Student: The target is a bacterial protein with an IclR-type helix-turn-helix domain, and the binder is a 64-residue helical minibinder.

Target sequence: MPLLDQKKNKSFLLVLNQLKQIDPEFPIQYAICLAEIAECEGCSLTDLSEKTGLALSTVSRIVGALSNYRQKGEAYGLVDMRVSETERRKKELFLTEKGLHTLTKILSSFE

Starting binder: MSEYEKYFEEAEKDARAEGYSPEAIRQAKEEVRRMIERGEIDPDSADEIAIAFVKKLYEFEAQQ

Co-folded model of the target and the binder:
């Protein structure tokens, strides 16, 4: 029976605990969207919907929470929506300074 | 049928599944339609429509 890599398992636990520092109830889908945005800064809500397989309405709610509008509680402020310089009415998704610092801290768990 | 009306069908199904009131959903759709008619939202921008719908849904749900 193969043994689990306990060093990688510990890194996994550290990542999970970092997510809890954002919010004790931080949803997995929010973490996935945050990572997808970090991988492709400048993508639109429609692009994120395609990448994640989530409905556009779901992605819009998640990105709202990650940025500056949430139904309950304070929005996380990890993502910024910017107007495209080349396509009017296109919104492009980027990490905020806080989003970059948060992800950098999460990613440090893999070392 | 316009592309944004297809979005509203999907968005209503999703919002109902999340437990939003039917009245808040109806009001949000109608207000976004009015915003499009007034030229405040580009009817060809799925992003703008999705952002506006969610913001209006939250506003009208809070009034329920």
């Amino acid at each position: 029976m193969p043994l689990l890599d306990q060093k990688k398992n510990k890194s996994f636990l550290l990542v999970l605990n970092q997510l809890k520092q954002i919010d004790p109830e931080f949803p997995i889908q929010y973490a996935i969207c945050l990572a997808e945005i970090a991988e492709c800064e400048g993508c639109s809500l429609t692009d994120l919907s395609e990448k994640t397989g989530l409905a556009l309405s779901t992605v819009s709610r998640i990105v709202g929470a990650l940025s500056n509008y949430r139904q309950k509680g304070e929005a996380y402020g990890l993502v910024d929506m910017r107007v495209s310089e080349t396509e009017r009415r296109k919104k492009e998704l980027f990490l905020t300074e806080k989003g970059l610092h948060t992800l950098t801290k999460i990613l440090s768990s893999f070392e | 049928m316009s592309e944004y009306e297809k979005y509203f069908e999907e968005a209503e199904k999703d919002a109902r599944a999340e437990g939003y009131s039917p009245e808040a959903i109806r009001q949000a759709k109608e207000e976004v339609r009015r915003m499009i008619e007034r030229g405040e939202i580009d009817p060809d921008s799925a992003d703008e429509i999705a952002i506006a719908f969610v913001k209006k849904l939250y506003e009208f749900e809070a009034q329920q």

Where do they meet?

Tutor: The site centers on a target helix bearing Leu56, Ser57, Thr58, Ser60 and Arg61. Around it lie Leu45 and Thr46, a loop with Tyr69, Arg70 and Gln71, and a patch formed by Met81, Arg89 and Lys91. All structures and outcomes here are computed, not measured, so real binding may differ.

Student: Binder Glu48 forms a salt bridge with target Arg89, Ala50 touches target Leu56 and Ser60, and Tyr58 lies along the target's Tyr69 loop. Would an E48D/A50M/Y58N mutant lose grip?

Tutor: Yes, its predicted grip loosens. Asp48 pairs with target Lys91 instead, Met50 adds contact with target Ser57, and Asn58 hydrogen-bonds to the Tyr69 backbone. Leaving Arg89 or crowding position 50 could be responsible, but this mutant cannot separate the substitutions.

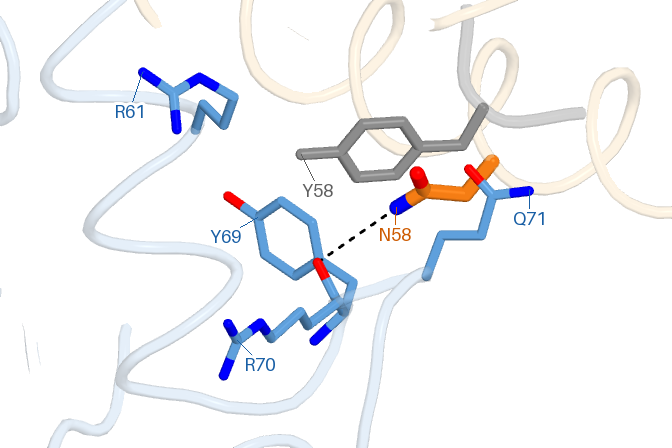
Y58N near target Tyr69, Arg70 and Gln71, with the old side chain gray, the new one orange and target residues blue. Each close-up shows one of several predicted models, with close polar atoms joined by dashes; the text follows the consensus of the predictions, so the two can differ.

Student: What happens if we go with Y58R alone, replacing the ring against that loop?

Tutor: Predicted binding gets far weaker, with no reliable placement of the binder. A positive charge may be unwelcome near target Arg61 and Arg70.

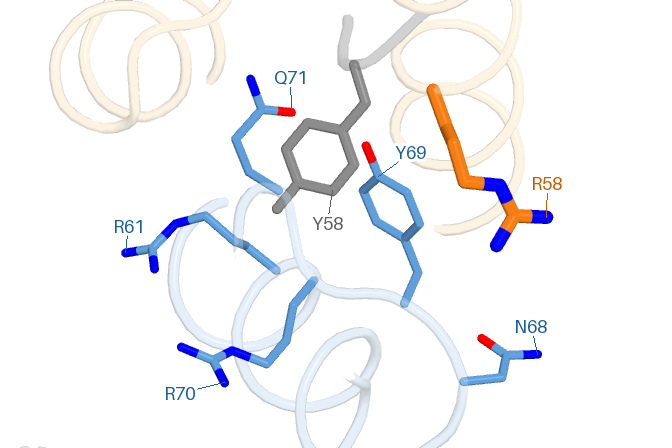
Y58R near target Arg61, Tyr69, Arg70 and Gln71.

Student: Binder Tyr7 and Ala50 both touch target Leu56, while Asp14 bonds to target Ser57, Thr58 and Arg61. What's the likely effect of Y7R/D14N/A50D?

Tutor: A large predicted loss, with no convincing complex. Putting charges beside a leucine while removing a salt bridge could be costly on both counts.

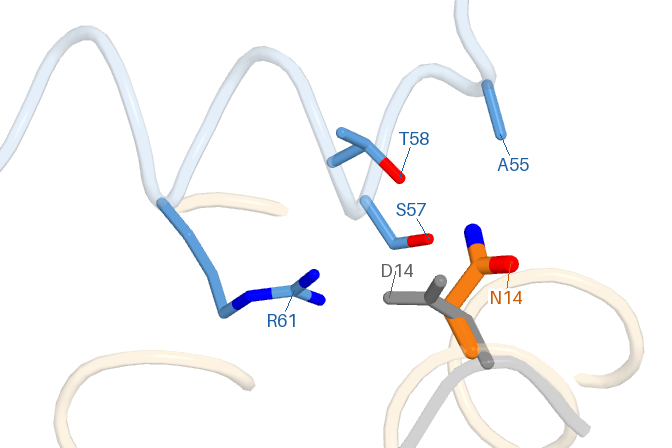
D14N overlaid on the earlier design's pose, near target Ser57, Thr58 and Arg61.

Student: Would A50R alone, changing the alanine against target Leu56 and Ser60, loosen the grip?

Tutor: Yes, sharply in the prediction, and the binder's position becomes uncertain. The space probably cannot accommodate a long, charged side chain.

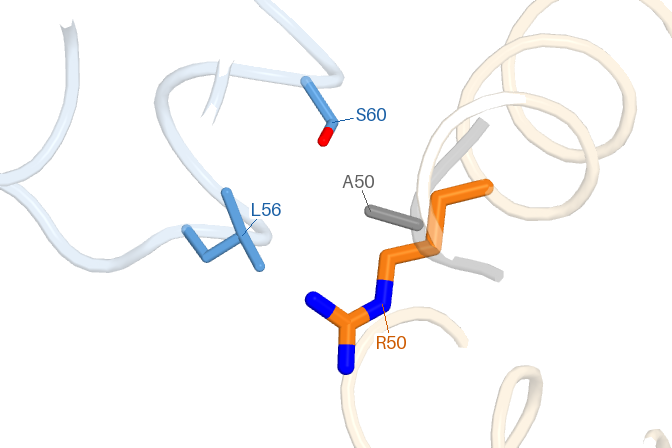
A50R beside target Leu56 and Ser60.

Student: Back at binder Tyr58, against the target's Tyr69 loop, what happens with only Y58N?

Tutor: Predicted binding improves, making this the best design so far. Asn58 still touches target Tyr69 and hydrogen-bonds to the backbone of Gln71, so a compact amide seems to suit this loop. The first mutant's loss therefore points to E48D, A50M or both.

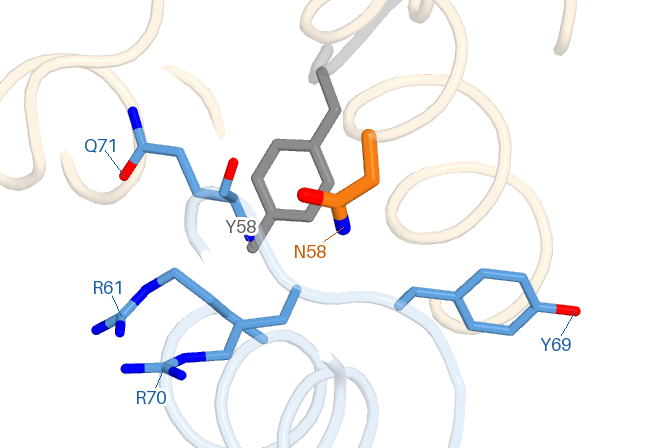
Y58N near target Tyr69, Arg70 and Gln71.

Student: Now carrying Asn58, the binder only grazes target Ser57 with Glu10 and Ala11, and target Thr46 and Leu56 with Ala46. What's the likely effect of E10D/A11S/A46S?

Tutor: A large loss is predicted, leaving no dependable binding arrangement. Such faint contacts don't explain it. Aspartate and serine favor helices less than the residues they replace, so the binder's fold may suffer.

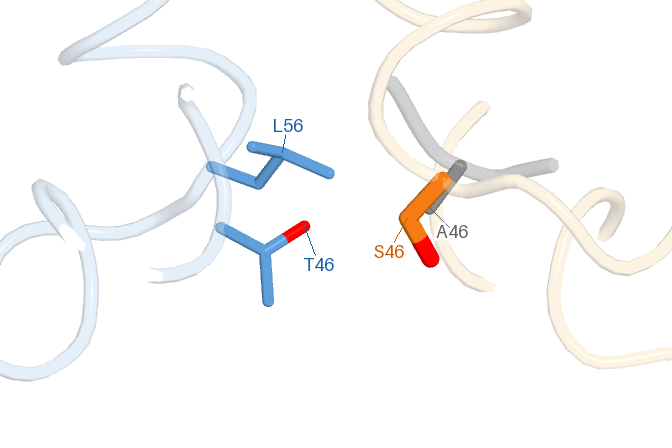
A46S beside target Thr46 and Leu56.

Student: Glu18, in a binder loop, forms a salt bridge with target Arg61. Would an E18P mutant lose grip?

Tutor: Yes, its modelled grip loosens. Pro18 still rests against Arg61 but cannot pair with its charge, which may matter in this version of the binder. Asn58 also loses contact with target Tyr69.

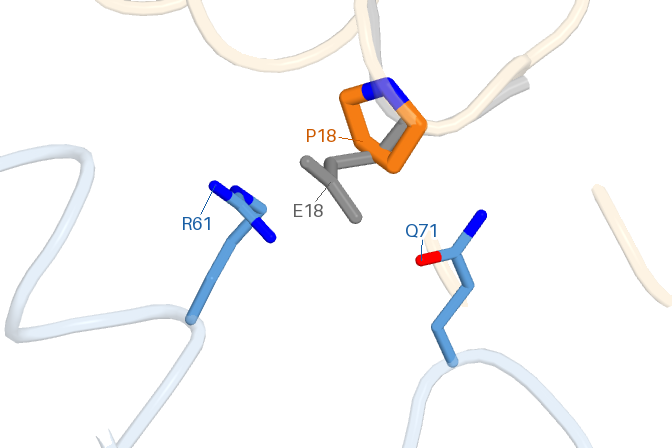
E18P near target Arg61 and Gln71.

Student: What happens with A46V, enlarging the alanine that brushes target Thr46 and Leu56?

Tutor: Computed binding gets much weaker. Val46 does reach Leu56, but neighboring binder Asp47 loses hydrogen bonds to target Ser44 and the Leu45 backbone. Those losses may contribute, though they need not be the whole explanation.

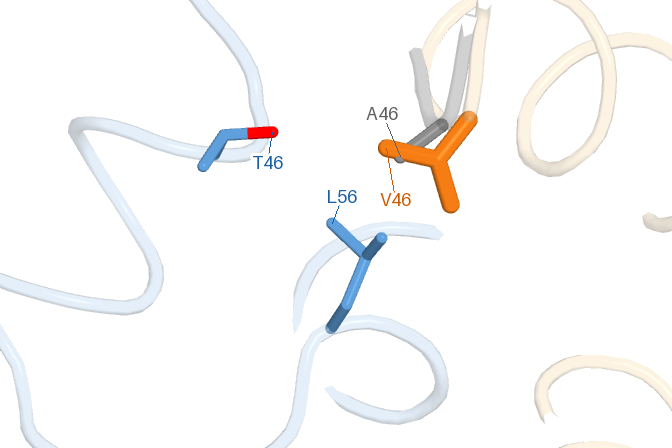
A46V beside target Thr46 and Leu56.

Student: Binder Glu10 skims target Ser57, while Glu18 and Glu48 pair with target Arg61 and Arg89, respectively. What should we expect from E10R/E18D/E48R?

Tutor: A large drop in predicted binding. Arg10 meets Ser57 and Asp18 keeps the salt bridge, but Arg48 shifts to target Val83. Binder Asp14 loses its bridge to Arg61, and Asp47 approaches the like-charged target Glu92. Reversing the charge opposite Arg89 plausibly displaces the binder.

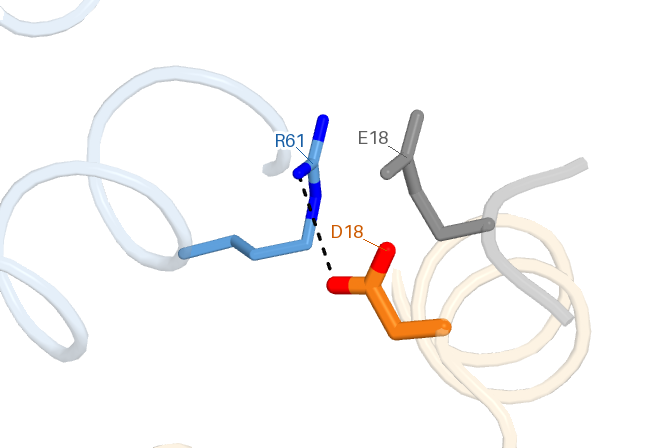
E18D beside target Arg61.

Student: Binder Lys6 has no lasting contact, Ser45 hardly reaches target Arg89, and Ala46 still just brushes target Thr46 and Leu56. Would K6E/S45Y/A46V loosen the grip?

Tutor: No, the predicted grip tightens, and all three join Asn58 in the best design so far. Tyr45 lies against Arg89 and Val46 against Leu56. Binder Asp47 loses the same bonds as with A46V alone, so the accompanying substitutions apparently compensate. An aromatic ring against arginine is a plausible reason, but Glu6 could also help by making the binder more negative toward this basic site.

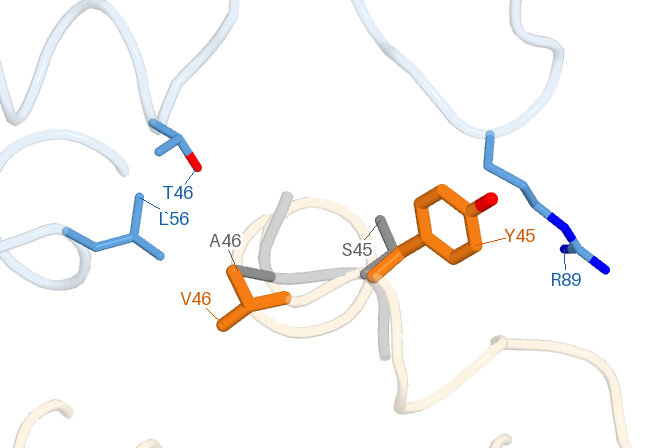
A46V and S45Y near target Thr46, Leu56 and Arg89.

Student: In that design, Asp14 engages target Ser57, Thr58 and Arg61, Asn58 touches target Tyr69 and Arg70, and Glu59 has no steady target partner. What happens with D14S/N58Q/E59W?

Tutor: Binding is expected to weaken greatly, and no clear docking emerges. Losing the Asp14 salt bridge is one suspect, although the longer amide or bulky tryptophan could contribute.

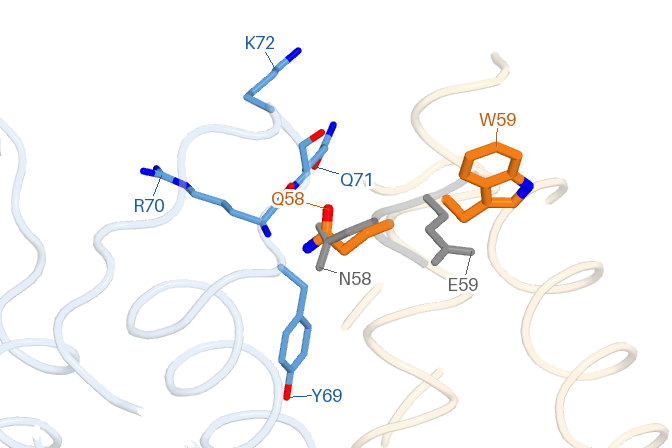
N58Q and E59W near target Tyr69, Arg70, Gln71 and Lys72.

Student: Binder Glu9 and Ile36 make no stable target contact, and Glu18 still pairs with target Arg61. What's the likely effect of E9D/E18P/I36L?

Tutor: A predicted gain, so this becomes the best design so far. Pro18 rests on Arg61, and its backbone hydrogen-bonds to target Gln71. Binder Asp47 also recovers its bond to the backbone of target Leu45. Since E18P alone hurt earlier, its value seems to depend on the surrounding sequence. Asp9 or Leu36 may adjust the binder's helices, but the contacts don't show how.

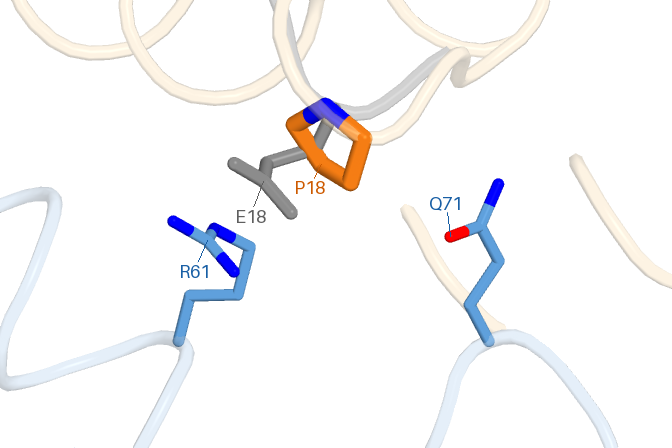
E18P near target Arg61 and Gln71.

Student: From there, Tyr7 covers target Leu56 and Ser57, Glu48 pairs with target Arg89, and Val54 sits against target Ser60 and Arg61. Would a Y7M/E48D/V54W mutant lose grip?

Tutor: Yes, a great deal, according to the prediction. Met7 keeps only Ser57, and Asp48 again switches to target Lys91. Trp54 adds contact with target Tyr69 and a bond to the Ser57 backbone, but binder Pro18 comes off Arg61 and Asn58 off Tyr69. The large ring may make its contacts at its neighbors' expense.

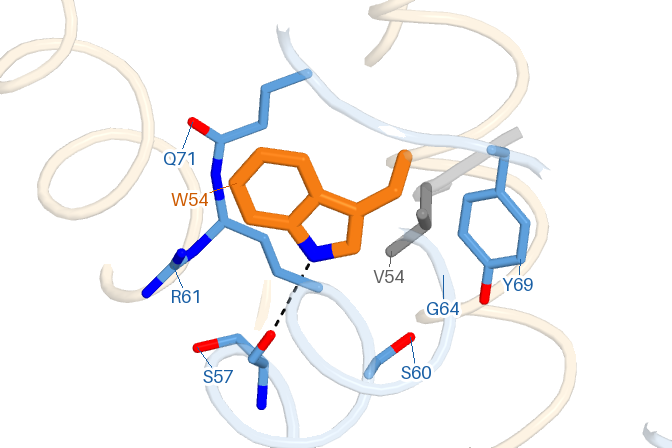
V54W among target Ser57, Ser60, Arg61 and Tyr69.

Student: Binder Pro18 meets target Arg61 and Gln71, Glu48 holds target Arg89, and Ala50 touches target Leu56. What happens if we go with P18R/E48F/A50V?

Tutor: Modelled binding gets far weaker, with no trustworthy arrangement to inspect. Arg18 could repel Arg61, Phe48 cannot form a salt bridge, and Val50 may be too bulky. Any of these might account for it.

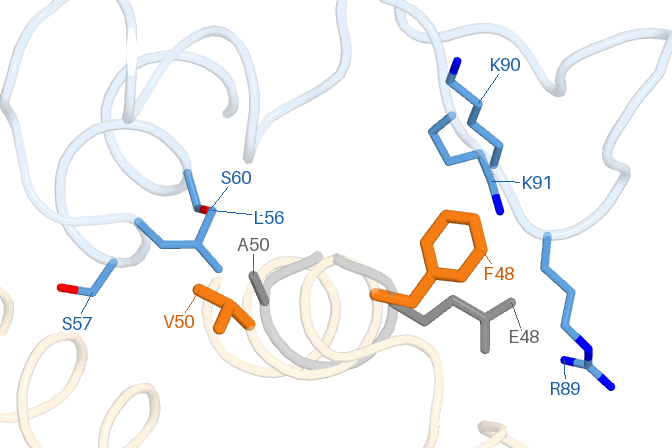
E48F and A50V overlaid on the earlier design's pose, near target Leu56, Ser60, Arg89 and Lys91.

Student: Binder Asp14 bonds to target Thr58 and Arg61, Tyr20 touches target Gln71, and Ile51 nestles among target Leu45, Met81 and Lys91. What's the likely effect of D14H/Y20N/I51F?

Tutor: A steep predicted loss, and the binder finds no definite position. Histidine removes the negative charge, asparagine offers less surface, and phenylalanine may overfill the space around Ile51. Their separate shares are unknown.

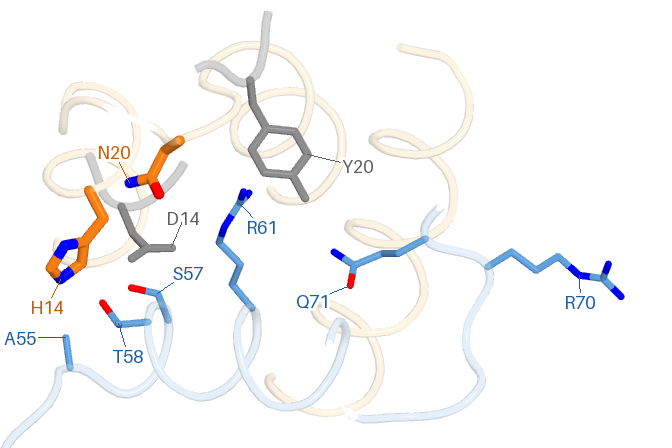
D14H and Y20N near target Thr58, Arg61 and Gln71.

Student: Would Y7S alone, removing the ring that covers target Leu56 and Ser57, loosen the grip?

Tutor: Yes, the computed grip is much looser. Ser7 makes no sustained contact with the target, and new contacts from binder Ala50 and Val54 don't make up for it. Tyrosine's cover over the hydrophobic Leu56 is probably important.

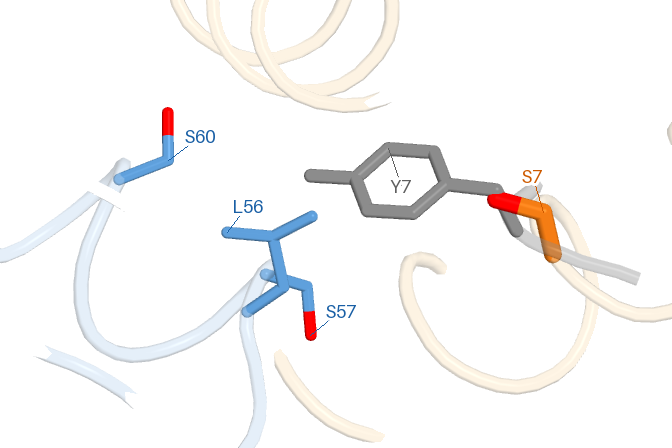
Y7S near target Leu56, Ser57 and Ser60.

Student: Which design comes out best overall?

Tutor: The one carrying K6E/E9D/E18P/I36L/S45Y/A46V/Y58N. It is predicted to bind far better than the start, with a confidently modelled interface.

Final binder: MSEYEEYFDEAEKDARAPGYSPEAIRQAKEEVRRMLERGEIDPDYVDEIAIAFVKKLNEFEAQQ

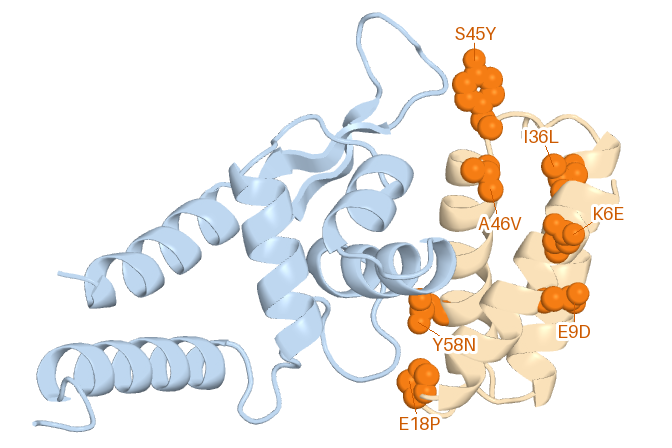
The whole final complex, with the target pale blue, the binder pale orange and side chains that differ from the start as orange spheres.

Student: What does this target want from a binder?

Tutor: The predictions favor a closely fitted hydrophobic center. Target Leu56 is covered by an aromatic residue at binder position 7 and a small alanine at 50. Medium-sized aliphatic residues complete it, with Ile51 against target Leu45 and Met81, and Val54 against target Ser60 and Arg61, though neither is varied alone.

Around that center, they favor acidic side chains: Asp14 for target Thr58 and Arg61, Asp42 and Glu48 for target Arg89, and Asp47 for the backbone of target Leu45 and Thr46. Asparagine at binder position 58 suits the target's Tyr69 loop and is the only gain traced to a single substitution. Binder Tyr45, Val46 and Pro18 are supported only in combinations, and the latter two hurt when introduced alone.

The predictions argue against arginine at binder positions 50 and 58, and against trimming Tyr7 to serine. More tentatively, since the evidence comes from combined substitutions, they disfavor removing the charge at 14, shortening or replacing the acid at 48, and putting large rings at 51 or 54.